Side-chain swaps in a nanobody against a putative pterin-4-alpha-carbinolamine dehydratase

The target was a putative pterin-4-alpha-carbinolamine dehydratase from Gammaproteobacteria.

Target sequence: MESLSTDNIASQLNQHPEWRTESGQLARDIQFPDFTAAWRFMNYVADVAEQQDHHPNWYNVYGTVQIRLSTHDANGLTDRDFKLAASIDHYLSNEEYANLPPTPFNG

Starting nanobody, numbered sequentially rather than by an antibody scheme: QLQLVESGGGLVQPGGSLRLSCAASGFIEDVVYMAWVRQPHGKGLEYIAQISVALGHTYYSDSVKGRFTISRDNAKNTLYLQMNSLKPEDTAMYYCAKSYFPGPGYYDYKGQGTQVTVSS

All structures and outcomes here came from computer predictions of the binding interface, not from measurements.

The first variant was p.His57Arg. Binder His57 only grazed target Asn43, Asp47 and Pro104. The swap was predicted to strengthen binding, and the variant became the reference, the best design so far and the basis for further swaps. Arg57 rested against target Asn43 and formed a salt bridge with Asp47, so its reach and positive charge probably suited this acidic spot.

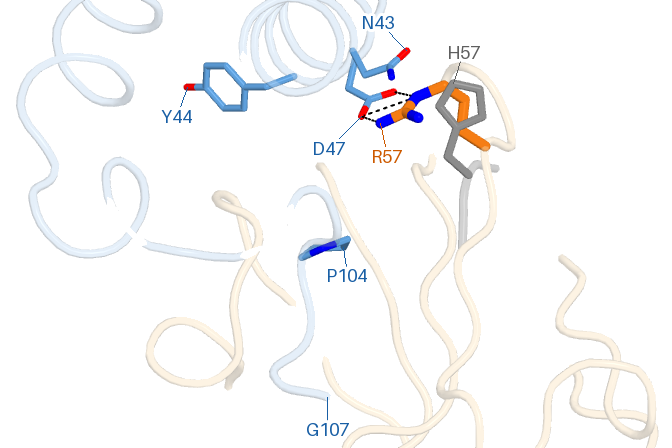
The p.His57Arg swap near target Asn43 and Asp47, with the old side chain gray, the new one orange and target residues blue. The close-ups each come from a single predicted structure, whose polar contacts are dashed; the description keeps to bonds found in a majority of the models.

Next came p.Phe101Arg + p.Tyr106Phe. Binder Phe101 lay against target Tyr44, His90, Tyr91, Asn94 and Tyr97, while Tyr106 hydrogen-bonded to target Asn94. The pair came out behind in the prediction. The binder could not be placed reliably, leaving its contacts unknown. Putting a charge into an aromatic patch, removing a hydrogen-bonding hydroxyl, or both may have hurt.

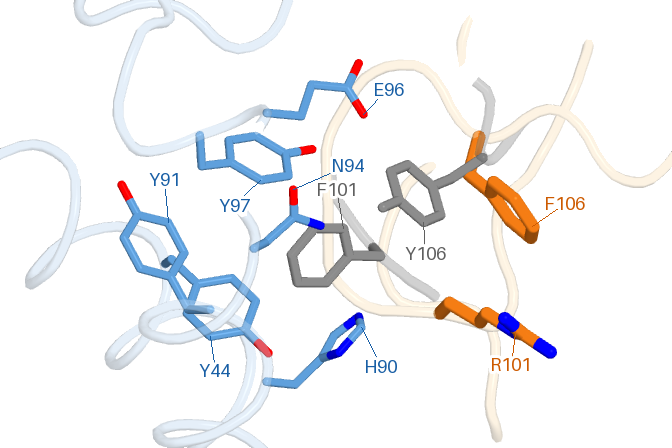
The p.Phe101Arg + p.Tyr106Phe variant overlaid on the earlier pose, near target Tyr44, His90, Tyr91 and Asn94.

In p.Val32Phe, the valine being replaced touched target Asp47. The predicted effect was negative. Phe32 met target Val48 and Gln51 instead, and despite gains elsewhere, binder Pro102 lost target Tyr44. The ring may have been too bulky to sit against this helix without disturbing other contacts.

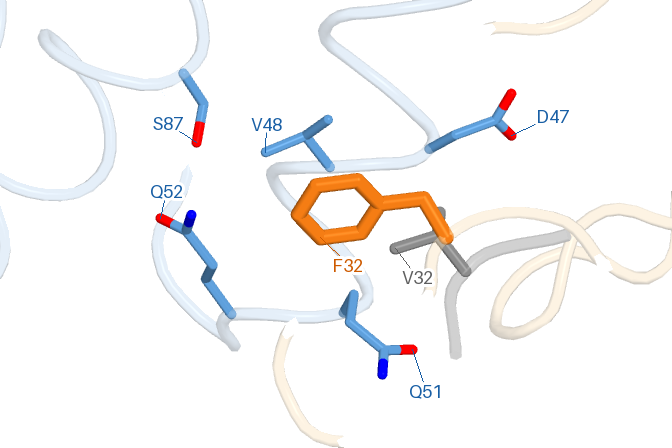
The p.Val32Phe swap beside target Asp47, Val48 and Gln51.

The variant p.Tyr100Asp + p.Phe101Leu altered a tyrosine that brushed target His90 and the phenylalanine on the aromatic patch. It came out ahead in the prediction and became the reference. In a shifted pose, Asp100 hydrogen-bonded to target His90, Leu101 kept the patch except Tyr97, and binder Tyr59 gained a hydrogen bond to target Asp47. Binder Tyr33 and Pro102 also reached target Tyr44 and Tyr91, respectively. Smaller side chains may have let the loop settle better, though neither swap could be credited alone.

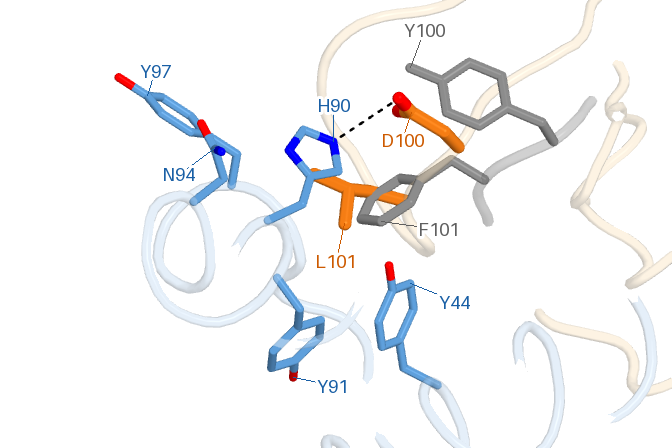
The p.Tyr100Asp + p.Phe101Leu swaps with target Tyr44, His90, Tyr91 and Asn94.

With p.Asp30Asn + p.Leu101Phe, an aspartate in faint contact with target Gln51 and Lys83 lost its charge, and the leucine on the aromatic patch reverted. This was predicted to weaken binding greatly. The binder moved, Asn30 had no lasting contact, and Phe101 missed target Tyr44. Leucine may have fitted this loop better, but the lost charge could also have mattered.

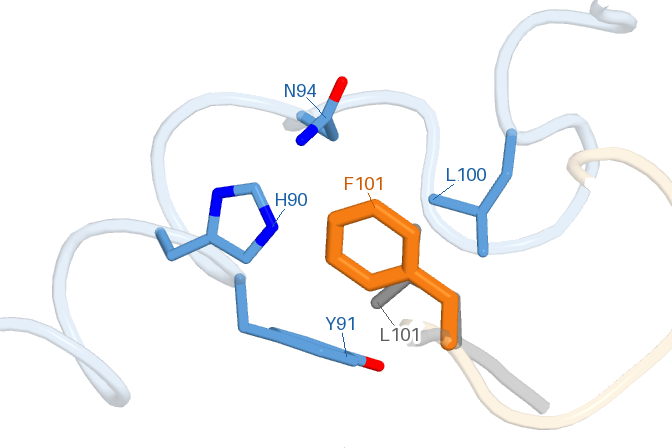
The p.Leu101Phe swap near target His90, Tyr91 and Asn94, with the old binder overlaid on the new pose.

The swap p.Val31Ile enlarged a residue that skimmed target Gln51. Predicted binding was essentially unchanged, so the reference stood. As the pose shifted, Ile31 made a backbone hydrogen bond to Gln51, while binder Tyr59 lost its bond to target Asp47. A backbone bond needs no particular side chain, so the extra carbon probably added little.

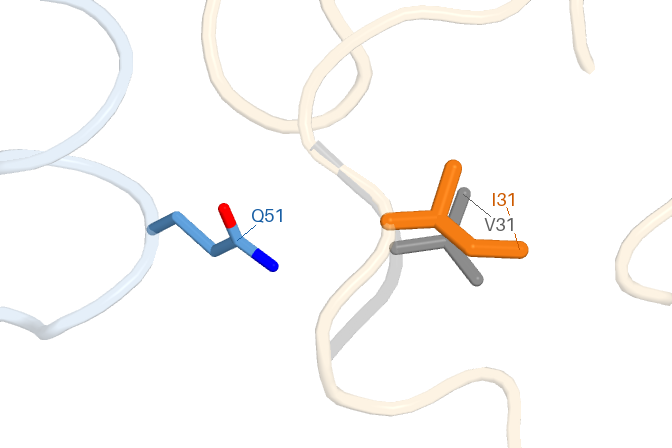
The p.Val31Ile swap next to target Gln51.

In p.Pro102Leu, the binder's proline had nestled against target Tyr44 and Tyr91. The predicted effect was strongly negative. The pose changed, and Leu102 found no stable partner. Proline probably both shaped the loop and offered a compact ring to the tyrosines, which a flexible hydrophobic side chain could not imitate.

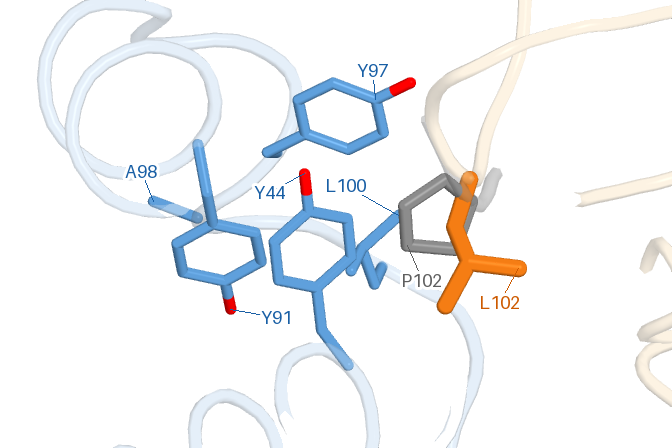
The p.Pro102Leu swap with target Tyr44, Tyr91 and Tyr97.

The variant p.Thr58Lys replaced a threonine with no regular target contact. It came out level in the prediction and was not kept. Lys58 also stayed free of the target, which may explain the tie, although the shifted pose let binder Asp30 form a salt bridge with target Lys83.

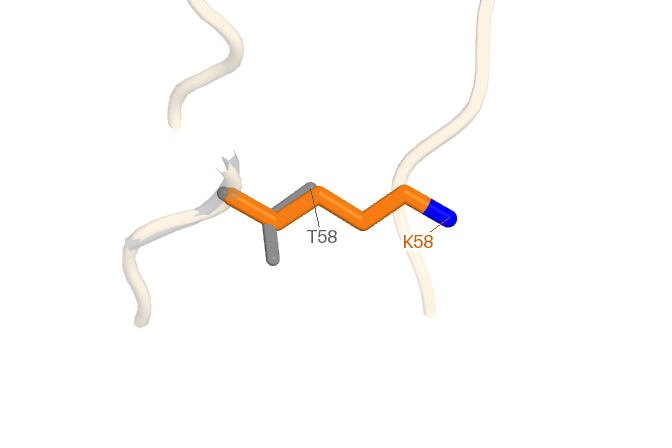
The p.Thr58Lys swap, with the old binder overlaid on the new pose and no target residue near enough to draw.

Then came p.Leu55Phe + p.Pro104Leu. Binder Leu55 leaned on target Ala46 and Glu50, while binder Pro104 had no consistent partner. The predicted effect was neutral, and the reference stayed. Phe55 added target Asp47 to its contacts and Leu104 reached target Leu100, but binder Ala54 lost target Gln51 and Tyr59 lost its hydrogen bond. Gains and losses may have cancelled.

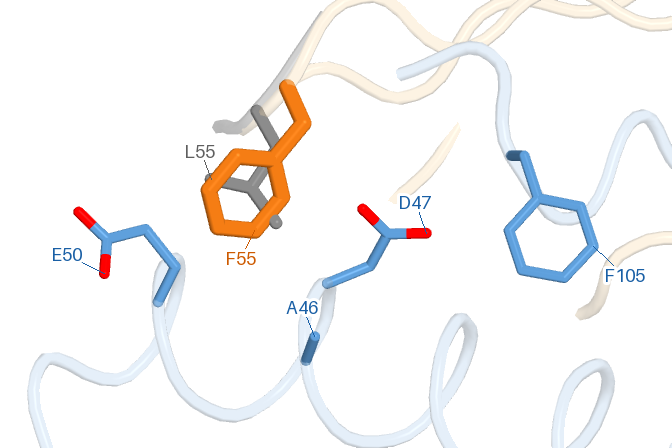
The p.Leu55Phe swap beside target Ala46, Asp47 and Glu50.

The variant p.Leu55His + p.Asp100Asn changed that same leucine and the aspartate bonded to target His90. It came out far behind in the prediction. In an altered pose, His55 kept the leucine's partners and hydrogen-bonded to target Asp47, but Asn100 lost His90 and only brushed target Tyr44. Losing the His90 bond was a plausible cause, though the swaps were not separated.

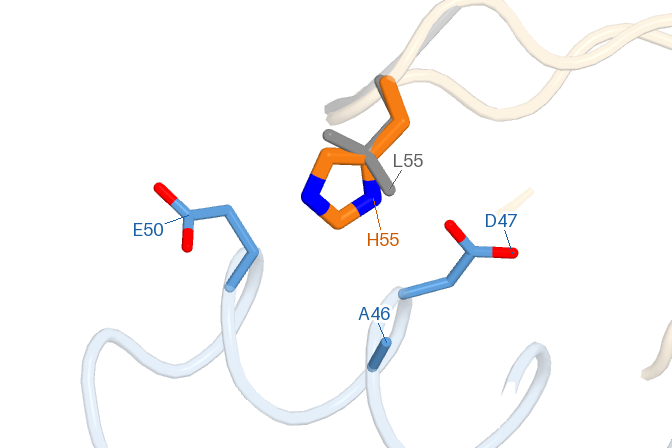
The p.Leu55His swap near target Ala46, Asp47 and Glu50, with the old binder overlaid on the new pose.

The swap p.Pro104Ser revisited the binder proline that lacked a consistent partner. The prediction hardly moved, and proline was retained. Ser104 made only glancing contact with target Tyr97, apparently too little to matter.

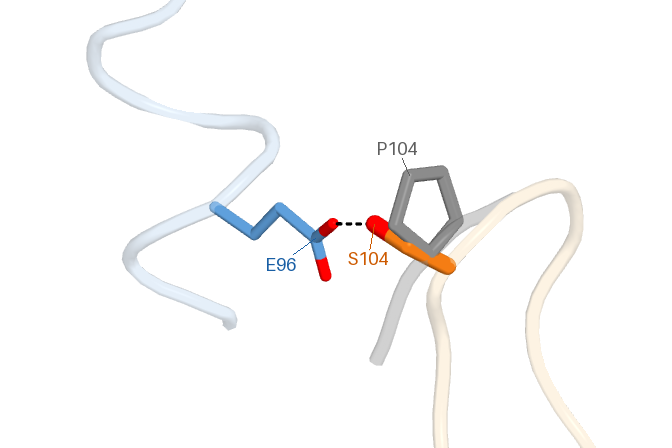
The p.Pro104Ser swap near target Glu96, with the old binder overlaid on the new pose.

In p.Ser52Asn + p.Pro104Ser, that swap was joined by one at binder Ser52, which touched and hydrogen-bonded to target Asp47. The pair was predicted to diminish binding sharply, and no trustworthy placement emerged. Since p.Pro104Ser alone had been neutral, Asn52 was the likely cause, perhaps being too large for the space beside Asp47.

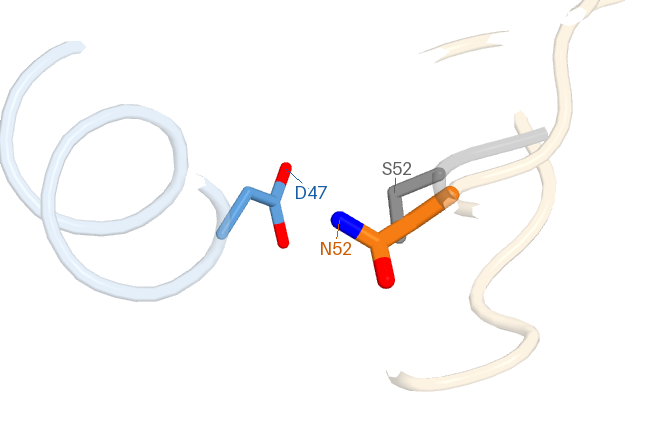
The p.Ser52Asn swap with target Asp47.

The variant p.Val31Ser + p.Arg57Val replaced the valine skimming target Gln51 and the arginine bonded to target Asn43 and Asp47. Its predicted effect was negative. The binder shifted, Ser31 made a backbone hydrogen bond to Gln51, and Val57 held no lasting contact. Loss of the salt bridge probably explained this, in keeping with the earlier gain from arginine, although Ser31 was not tested alone.

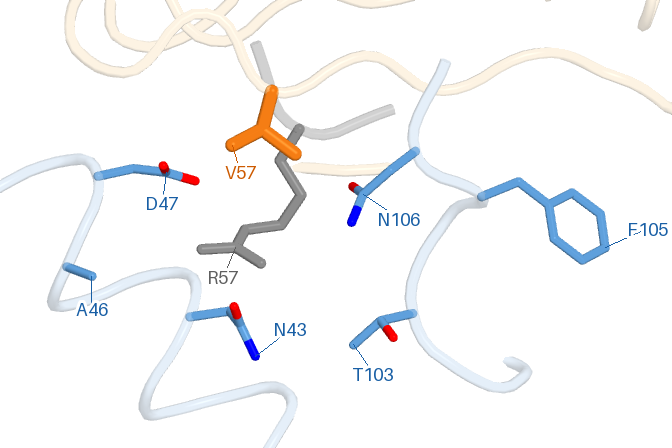
The p.Arg57Val swap near target Asn43, Ala46 and Asp47.

With p.Thr58Gln, the binder's unengaged threonine was changed again. Predicted binding stayed about the same, and the reference was retained. The pose moved, but Gln58 found no partner either, suggesting that this position contributed little.

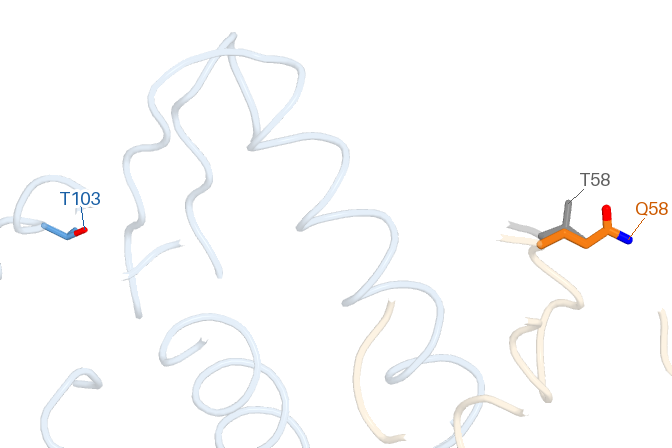
The p.Thr58Gln swap with target Thr103.

The swap p.Tyr59Ile removed a tyrosine that hydrogen-bonded to target Asp47. It was predicted to boost binding, and this variant became the reference. Ile59 sat against target Pro104, and in the new pose binder Val31 regained its backbone hydrogen bond to target Gln51. Asp47 already had other partners, so a nonpolar contact with the target's loop may have been worth more.

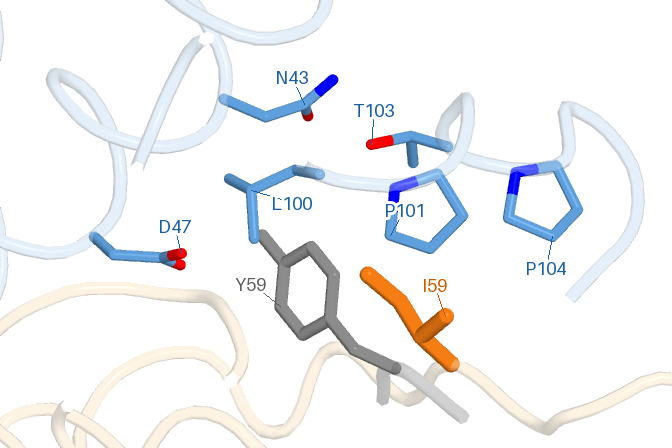
The p.Tyr59Ile swap near target Asn43, Asp47 and Pro104.

In p.Leu55Lys, the leucine resting on target Ala46 and Glu50 gave way to a charged residue. The variant came out behind in the prediction. Lys55 formed a salt bridge with Glu50 but left Ala46, and as the pose shifted, binder Ser52 lost its hydrogen bond to target Asp47. The new charge pair apparently did not repay those losses.

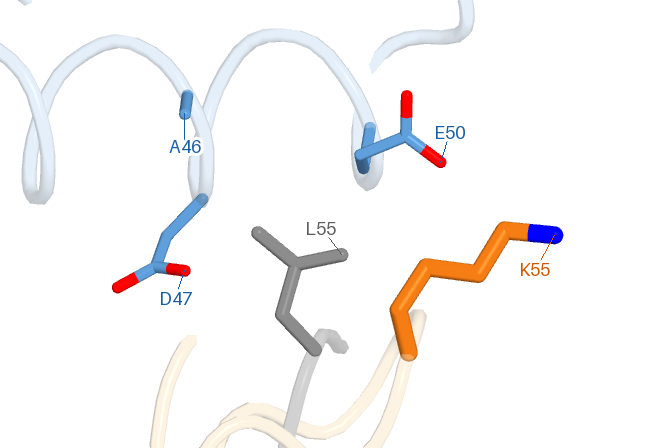
The p.Leu55Lys swap beside target Ala46, Asp47 and Glu50.

The swap p.Pro104Leu was then tried alone, at a binder proline that now lightly touched target Glu96. It was predicted to weaken binding. Leu104 reached target Pro102, but binder Leu101 lost target Tyr44, and Val31 lost its bond to target Gln51. The new contact may have drawn the binder out of a better pose.

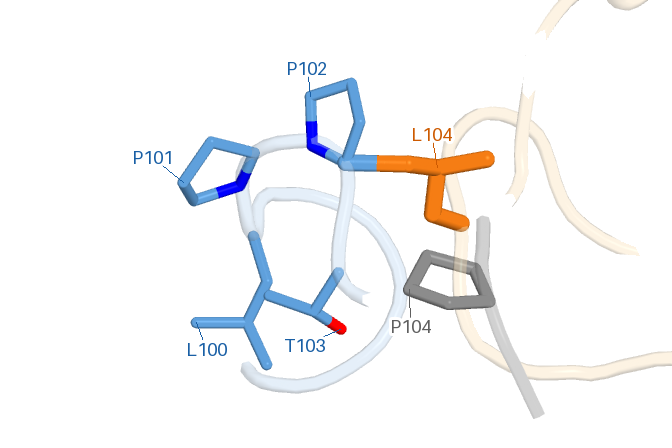
The p.Pro104Leu swap near target Leu100, Pro101, Pro102 and Thr103.

The best design overall carried p.His57Arg + p.Tyr59Ile + p.Tyr100Asp + p.Phe101Leu. It came out far ahead of the start in the prediction, with moderate confidence in its modelled interface.

Final sequence: QLQLVESGGGLVQPGGSLRLSCAASGFIEDVVYMAWVRQPHGKGLEYIAQISVALGRTIYSDSVKGRFTISRDNAKNTLYLQMNSLKPEDTAMYYCAKSDLPGPGYYDYKGQGTQVTVSS

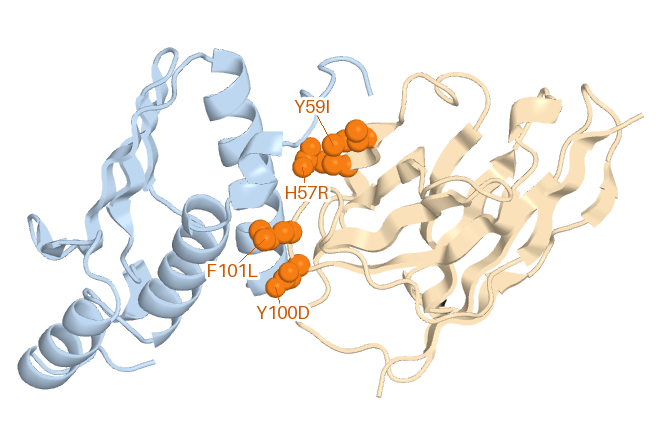
The whole final complex, with the target pale blue, the binder pale orange and side chains that differ from the start as orange spheres.

The predictions favored a binder that surrounded target Asp47 with polar partners: hydrogen bonds from Tyr33 and a small Ser52, and a salt bridge from a long, positive Arg57. Around these they favored modest nonpolar side chains, with Val32 against target Asp47 and Val48, Leu55 against target Ala46 and Glu50, and Ile59 against target Pro104. At the target's aromatic patch of Tyr44, His90 and Tyr91, the preferred binder loop combined an acidic Asp100, an aliphatic Leu101 and a rigid Pro102, with Tyr106 hydrogen-bonding to target Asn94.

The predictions argued against an aromatic ring at binder position 32, lysine at 55, leucine in place of Pro102 and probably a larger residue at 52. Leucine at 104 was also unfavorable on its own, whereas serine there, isoleucine at 31 and the swaps at 58 made little difference. A new contact was no guarantee of progress, and variants that gave up a contact with target Tyr44 consistently fell behind in the prediction.